Side-chain substitutions in a minibinder against an HTH arsR-type domain-containing protein

A tyrosine near the target's C-terminal end offers a binder both an aromatic ring to lean on and a hydroxyl for hydrogen bonding. It belongs to a mostly helical site on an HTH arsR-type domain-containing protein.

The target sequence, possibly one domain of the protein: MTRIPKEKIISASEGLRAIAHEVRLSVLCNLLNGPMCVQELMEATGAAQSNLSQHLAKMRLMGVICNEKRGQQVYYRIANPAFSELVHALQNIYCPEMCKIAVKEG

The starting binder, 76 residues in three helices: DEEAQKIFKLFVKAFIQLARRQQERRQREGKPPPSAAELVQFMQEAIDRLEEKLIAYLESGADDDDFEEFLDEAAQ

Folding the sequences together gives this model.
């Protein structure tokens, strides 16, 4: 028998809340196909660079994505396979249009 | 950390079940697929619901050896 600490439940829900945002879901859908740099994510999502960079920073802080340096460029990838499984499942349930979320503001 | 990862995966499983049932209900009602904003709202509400049910279950003093089964019920 293992008693589950309340803090681990809260941590799990915080992890899921980190992706419950239109820009973040669009990014994660694109990262299912492999690591991408900021320019590639801008082109794929349509997000403005400043908006995208803020969401990437938040998701990295929350452990949703991580980055790696390739020469002078930074590439992002999904850090935890469970997030990949979640996003893939959501895409299958709601269809690919989920990944086409319009993210340009203005 | 193995325990935290297992709990996270079970939470994800329960969340996916809620999402599937929500889409099935929308289809039965003839509704179009949710907009991005509607999907985000649903995700936030579903996460809150699962978190609240699990915390309330633990605070009730229940000794739950079948956490996975409890999550399946909470996903209804």
């Amino acid at each position: 028998m293992t008693r589950i600490p309340k803090e681990k439940i809260i941590s799990a829900s915080e992890g899921l809340r980190a992706i419950a945002h239109e820009v973040r879901l669009s990014v994660l859908c694109n990262l299912l196909n492999g690591p991408m740099c900021v320019q590639e994510l801008m082109e794929a999502t349509g997000a403005a660079q400043s908006n995208l960079s803020q969401h990437l920073a938040k998701m990295r802080l929350m452990g949703v994505i991580c980055n790696e340096k390739r020469g002078q460029q930074v590439y992002y990838r999904i850090a935890n396979p469970a997030f990949s499984e979640l996003v893939h499942a959501l895409q299958n349930i709601y269809c690919p249009e989920m990944c086409k979320i319009a993210v340009k503001e203005g | 950390d193995e325990e935290a990862q297992k709990i996270f995966k079970l939470f994800v499983k329960a969340f996916i079940q809620l999402a599937r049932r929500q889409q099935e209900r929308r289809q039965r009602e003839g509704k179009p697929p949710p907009s991005a904003a509607e999907l985000v709202q649903f995700m936030q509400e579903a996460i809150d619901r699962l978190e609240e049910k699990l915390i309330a279950y633990l605070e009730s003093g229940a000794d739950d050896d079948d956490f996975e089964e409890f999550l399946d019920e909470a996903a209804q």

All structures and binding effects described here are computed, and none has been measured. Substitutions are always in the binder, and target residues are labelled as such.

Mutant 1. Q: Q23, in helix 1, rests against target I93 and Y94. Does Q23N favour or disfavour binding? A: It is predicted to do neither. The shorter amide keeps both contacts and hydrogen-bonds to the backbone of target I93, to no evident benefit. The starting binder remains the best design so far.

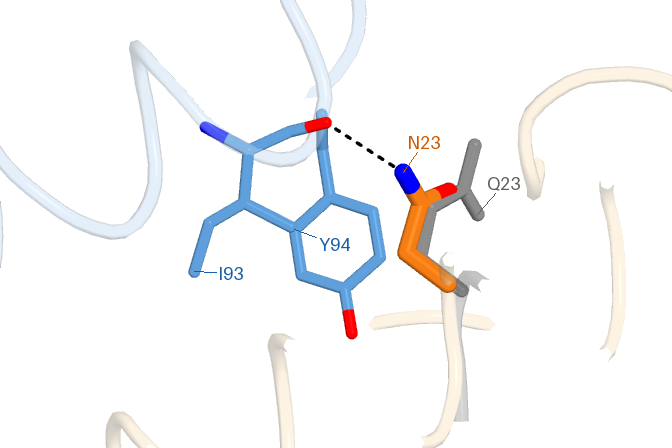
Q23N beside target I93 and Y94, with the old side chain gray, the new one orange and target residues blue. These views use one predicted model apiece and draw its polar contacts as dashes; the description keeps to bonds found in a majority of the models.

Mutant 2. Q: Loop residue D63 touches target M1. Does D63N weaken or strengthen the binder's grip? A: Neither, the modelled grip is essentially unchanged, and the substitution is dropped. Asparagine finds no lasting partner, which suggests that the old contact matters little.

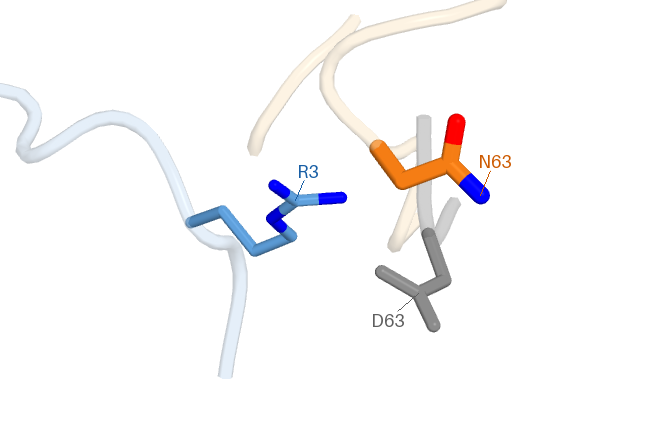
D63N near target R3, with the old binder laid onto the new pose.

Mutant 3. Q: In helix 1, I7 meets target I4 and K8, F8 meets target A12, L16, A82 and F83, and Q23 meets target I93 and Y94. Loop residue D63 touches target M1. Does I7R + F8Y + Q23L + D63P weaken or strengthen the association? A: It greatly weakens the predicted association and is discarded. R7 keeps only target I4, Y8 only target F83 and L23 only target I93, while P63 has no steady partner. The binder also loses E3's salt bridge to target K8. Adding a charge and a hydroxyl to nonpolar packing may be responsible, though no substitution is tested alone.

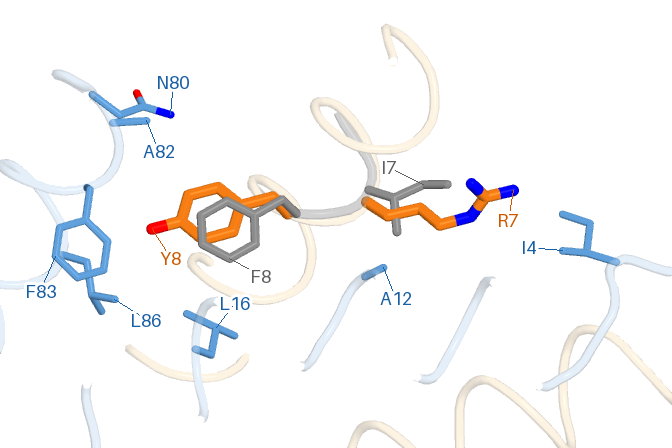
F8Y and I7R among target I4, A12, L16, A82 and F83.

Mutant 4. Q: The F8 ring in helix 1 sits among target A12, L16, A82 and F83. What does F8M do to binding? A: Nothing notable; predicted binding holds steady, and F8 stays. Methionine still reaches target A12, L16 and F83, so a flexible hydrophobic chain seems able to replace the ring.

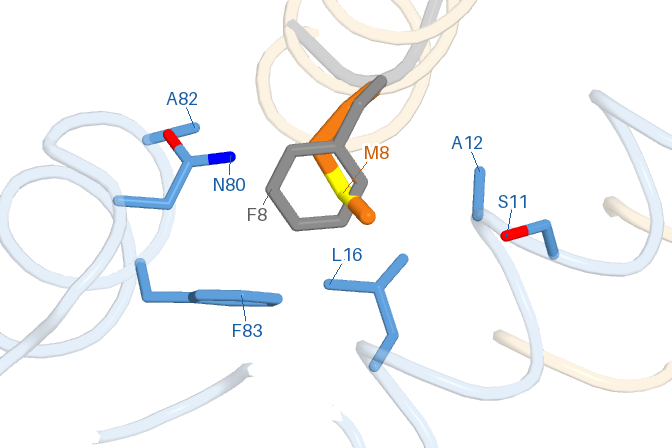
F8M with target A12, L16, A82 and F83.

Mutant 5. Q: In helix 1, E3 forms a salt bridge with target K8, and V12 touches target L86. In helix 2, A37 grazes target E22, and L54 meets target I9. After E3D + V12L + A37D + L54I, does the binder attach better? A: No, it is expected to attach about as before, and none is kept. L12 adds target L16 and A82, and I54 retains target I9, but D3 loses the salt bridge and D37 brings like charge near target E22. Gains and losses may cancel.

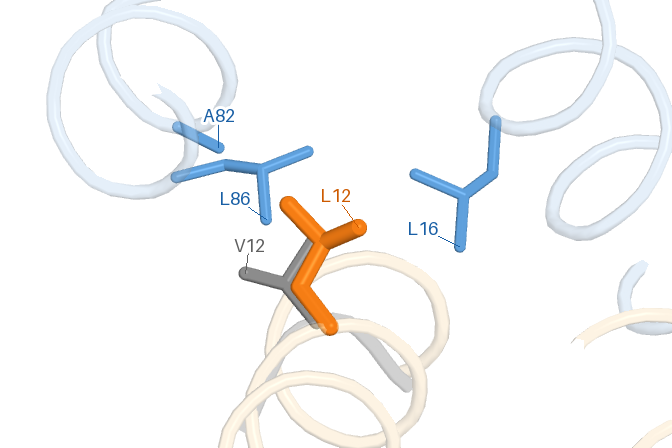
V12L with target L16, A82 and L86.

Mutant 6. Q: L39, in helix 2, lies against target Y94 and M98. Would L39I lose grip on the target? A: No, the computed grip stays the same, and L39 remains. Isoleucine preserves both contacts, which apparently suffices even though the binder's A19 loses its backbone hydrogen bond to target Y94.

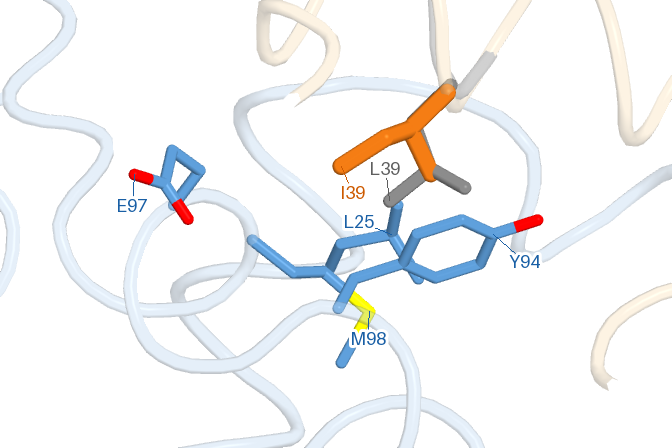
L39I beside target L25, Y94 and M98.

Mutant 7. Q: D63 contacts target M1 from its loop. Does D63T favour or disfavour binding? A: Neither, by prediction, so it is set aside. Threonine leans on target R3 instead, seemingly an even trade.

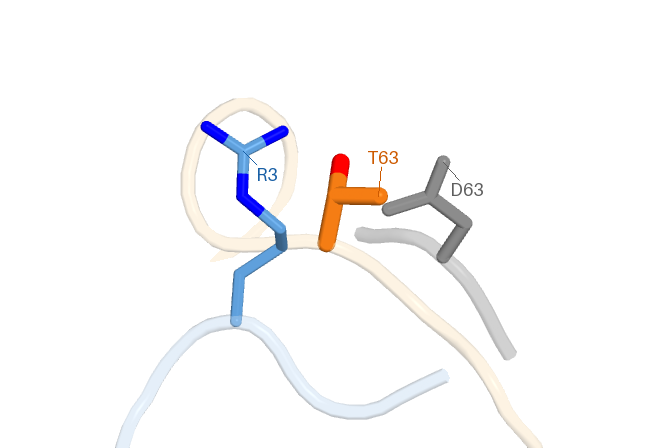
D63T near target R3, with the old binder overlaid on the new pose.

Mutant 8. Q: E51, in helix 2, hydrogen-bonds to target S13 and forms a salt bridge with target R17. Does E51I weaken or strengthen the grip? A: It weakens the predicted grip, so E51 stays. Isoleucine still touches target S13 but can make neither polar interaction, which probably accounts for the decline.

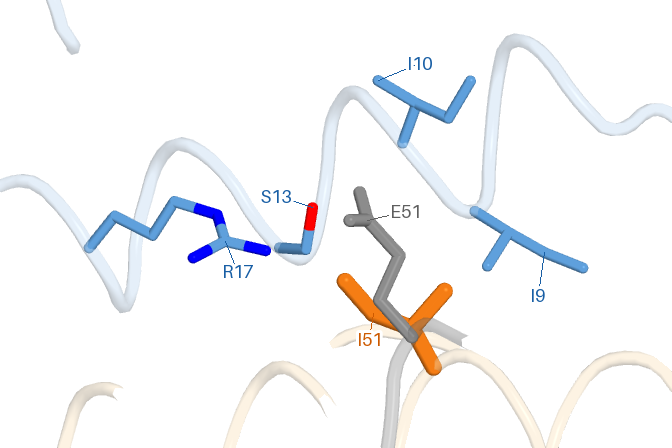
E51I with target I9, I10, S13 and R17.

Mutant 9. Q: F15 in helix 1 meets target L16, L86 and L90, and A36 in helix 2 meets target E22 and I101. Loop residue D63 touches target M1, while D65 in helix 3 has no regular partner. Does F15I + A36M + D63T + D65E weaken or strengthen the association? A: It does neither in the model and is not carried forward. I15 gives up target L90, while M36 reaches target E22, L25 and M98. T63 keeps target M1, and E65 remains unengaged. The longer residue at 36 may offset the smaller one at 15.

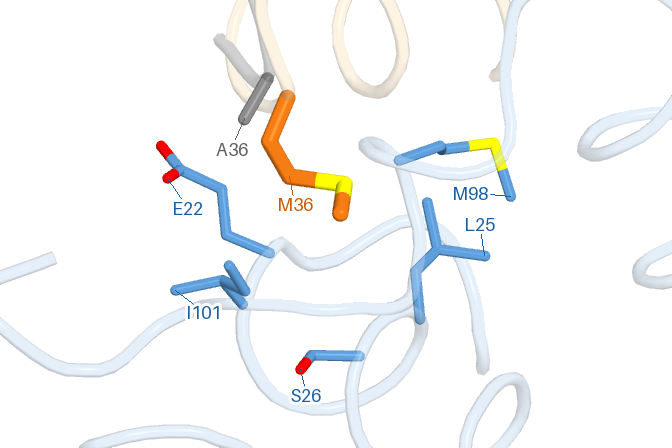
A36M among target E22, L25, M98 and I101.

Mutant 10. Q: In helix 1, E3 pairs with target K8, and I16 touches target L86 and A89. Loop residue P33 brushes target Y94, and I47 in helix 2 covers target S13, L16 and R17. What does E3T + I16F + P33W + I47N do to binding? A: It sharply weakens predicted binding and is discarded. T3 loses the salt bridge, F16 keeps only target A89, and N47 hydrogen-bonds to target S13 but leaves target L16 and R17. W33 spreads over target I93, Y94 and P96. Lost hydrophobic packing in the middle of the site plausibly outweighs that gain, but no single substitution can be blamed.

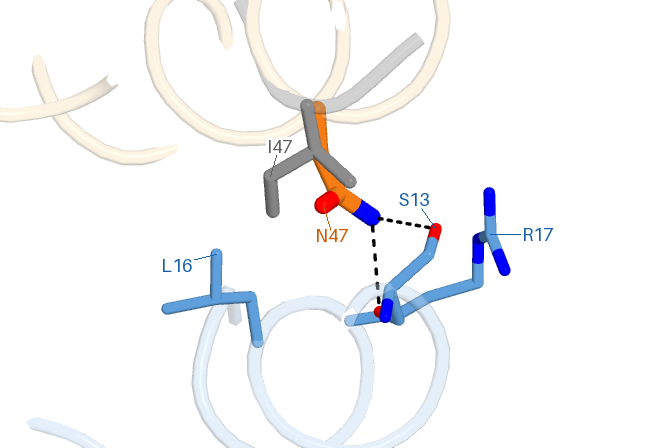
I47N with target S13, L16 and R17.

Mutant 11. Q: In helix 1, F8 touches target A12, L16, A82 and F83, and F15 touches target L16, L86 and L90. In helix 2, A36 meets target E22 and I101, and L58 meets target I9. After F8L + F15I + A36M + L58F, does the binder attach better? A: Yes, it is predicted to attach better and becomes the best design so far. L8 preserves the ring's contacts, I15 lets go of target L90, M36 meets target E22, L25 and M98, and F58 adds target P5. F15I and A36M also appear in the neutral mutant 9, which hints at a role for F8L or L58F without isolating either.

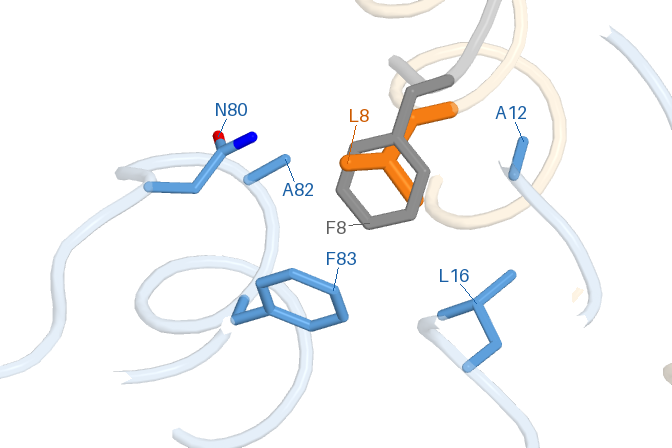
F8L among target A12, L16, A82 and F83.

Mutant 12. Q: F58, late in helix 2, now rests on target P5 and I9. Would F58W lose grip? A: No, the modelled grip tightens, making this the best design so far. Tryptophan lies against target R3, K6 and I9, with backbone-mediated hydrogen bonds to target R3 and I4. Its broader ring, which carries a hydrogen-bond donor, probably secures the target's N-terminal stretch.

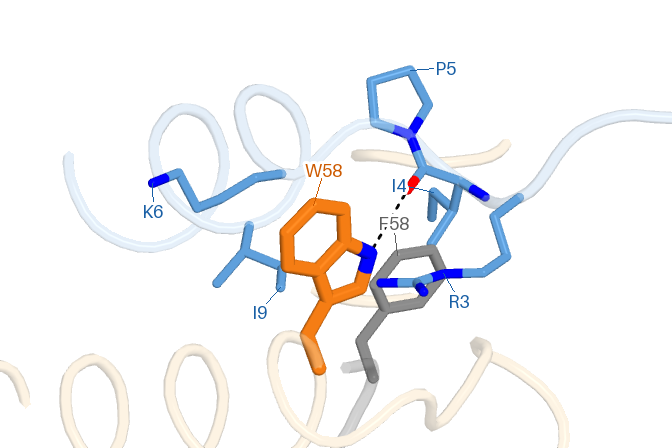
F58W beside target R3, I4, P5, K6 and I9.

Mutant 13. Q: In helix 1, A4 skims target K8, S11 and A12, and I7 nestles among target I4, K8, I9 and A12. L39 in helix 2 meets target Y94 and M98, and loop residue G61 grazes target R3. Does A4G + I7F + L39F + G61Y weaken or strengthen the association? A: It greatly weakens the computed association and is dropped. F7 keeps only target I4 and I9, F39 trades target M98 for target L25 and L90, and G4 and Y61 make little or no contact. The rings may fit poorly and glycine may destabilise helix 1, but these effects cannot be separated.

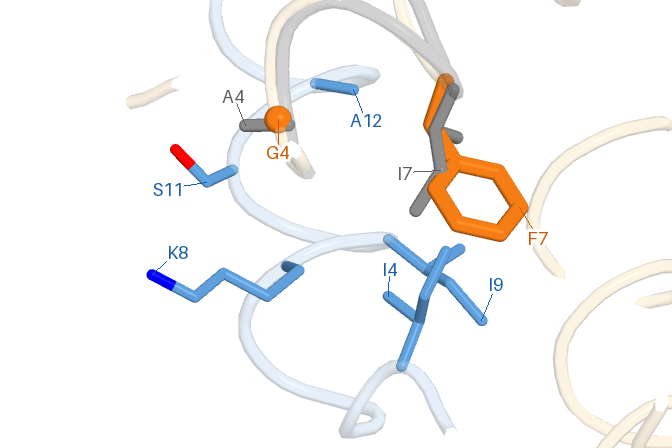
I7F and A4G with target I4, K8, I9 and A12.

Mutant 14. Q: L39 contacts target Y94 and M98 from helix 2. What does L39M do to binding? A: Predicted binding holds steady, and leucine is retained. Methionine keeps both partners, as isoleucine does, suggesting that nonpolar chains of about this size are interchangeable here.

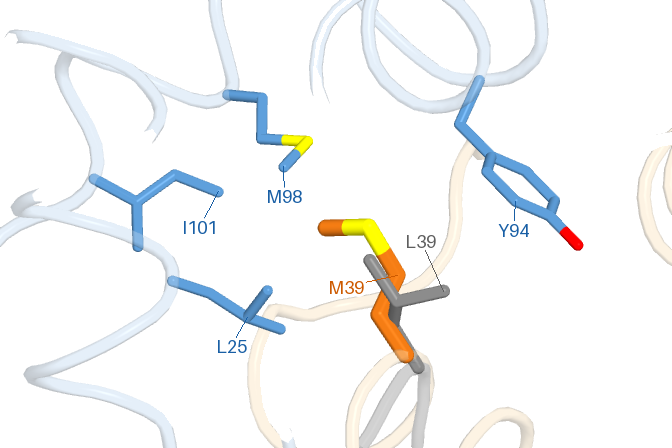
L39M near target L25, Y94, M98 and I101.

Mutant 15. Q: F11 in helix 1 covers target I9, A12, S13 and L16. In helix 2, L39 meets target Y94 and M98, Q44 hydrogen-bonds to the backbone of target A20, and E51 engages target S13 and R17 near the like charge of target E14. After F11E + L39V + Q44Y + E51Y, does the binder attach better? A: No, it is expected to attach less well, and none is kept. E11 hydrogen-bonds to target S13 but sheds target I9 and A12, V39 loses target M98, and Y44 only brushes target A20. Y51 touches target I9, I10 and S13 without the salt bridge. That loss echoes E51I, although reduced packing elsewhere could also contribute.

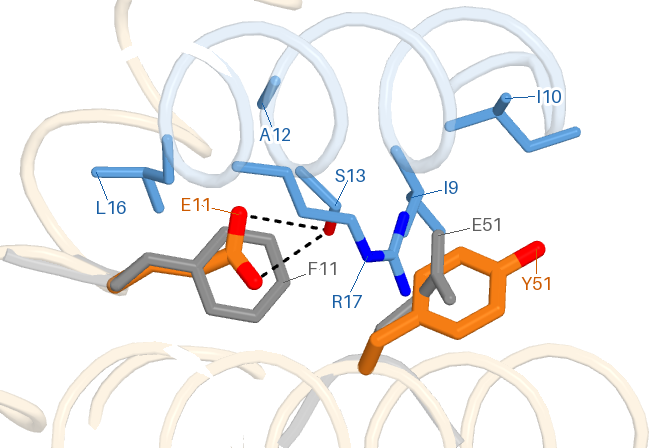
E51Y and F11E with target I9, S13, L16 and R17.

Mutant 16. Q: A19, in helix 1, touches target Y94 and hydrogen-bonds to it through the binder backbone. Would A19G lose grip? A: No, the predicted grip stays the same, and alanine remains. Glycine loses the packing but keeps the hydrogen bond, so the methyl group appears dispensable.

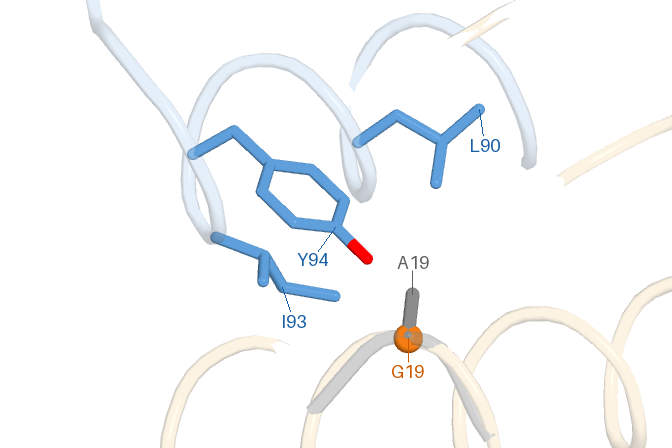
A19G beside target L90, I93 and Y94.

Mutant 17. Q: I7, in helix 1, sits among target I4, K8, I9 and A12. Does I7M favour or disfavour binding? A: It is computed to do neither, and I7 stays. Methionine holds all those partners except target A12, presumably preserving enough nonpolar contact.

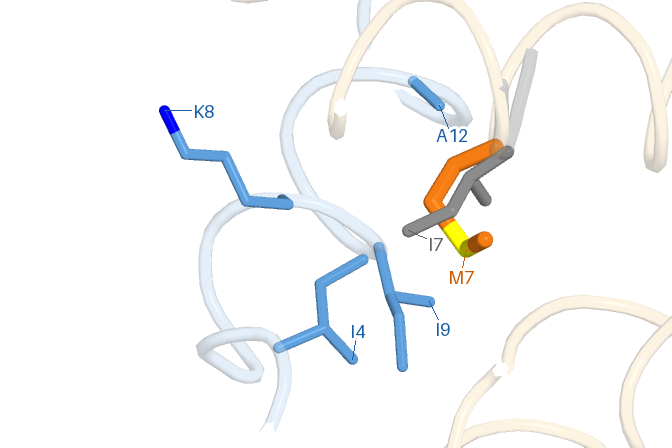
I7M among target I4, K8, I9 and A12.

The best design overall is mutant 12, which differs from the start by F8L + F15I + A36M + L58W. It is predicted to bind far better than the starting binder, with a confidently modelled interface.

Its sequence: DEEAQKILKLFVKAIIQLARRQQERRQREGKPPPSMAELVQFMQEAIDRLEEKLIAYWESGADDDDFEEFLDEAAQ

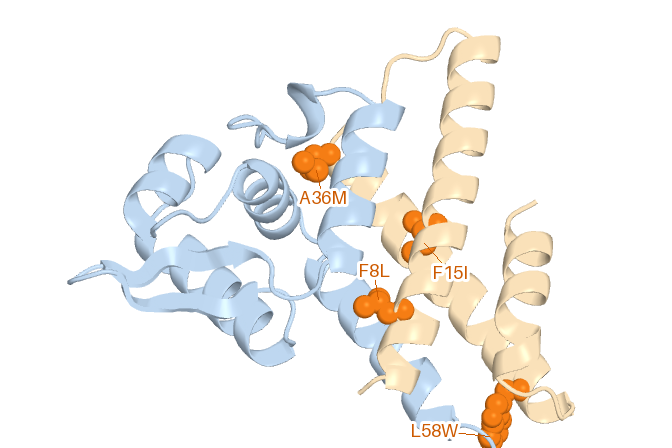
The whole final complex, with the target pale blue, the binder pale orange and side chains that differ from the start as orange spheres.

The predictions favour a hydrophobic face on helix 1, where binder positions 7, 8, 11, 12, 15 and 16 cover target I9, A12, L16, A82, F83 and L86. Leucine serves at 8 and isoleucine at 15, so neither needs a ring. On helix 2, the nonpolar M36, L39, M43 and I47 extend this surface, while binder A19, Q22, Q23, P34 and L39 surround target Y94. Positions 7 and 39 accept isoleucine or methionine, and loop position 63 tolerates small polar replacements.

The clearest predicted preferences are tryptophan at 58, against the target's N-terminal stretch, and glutamate at 51, facing target S13 and R17. The models argue against giving up that glutamate. More tentatively, since the evidence comes from combined substitutions, they disfavour charged or polar groups at 7, 8, 11 and 47, phenylalanine at 7, 16 and 39, and glycine at 4.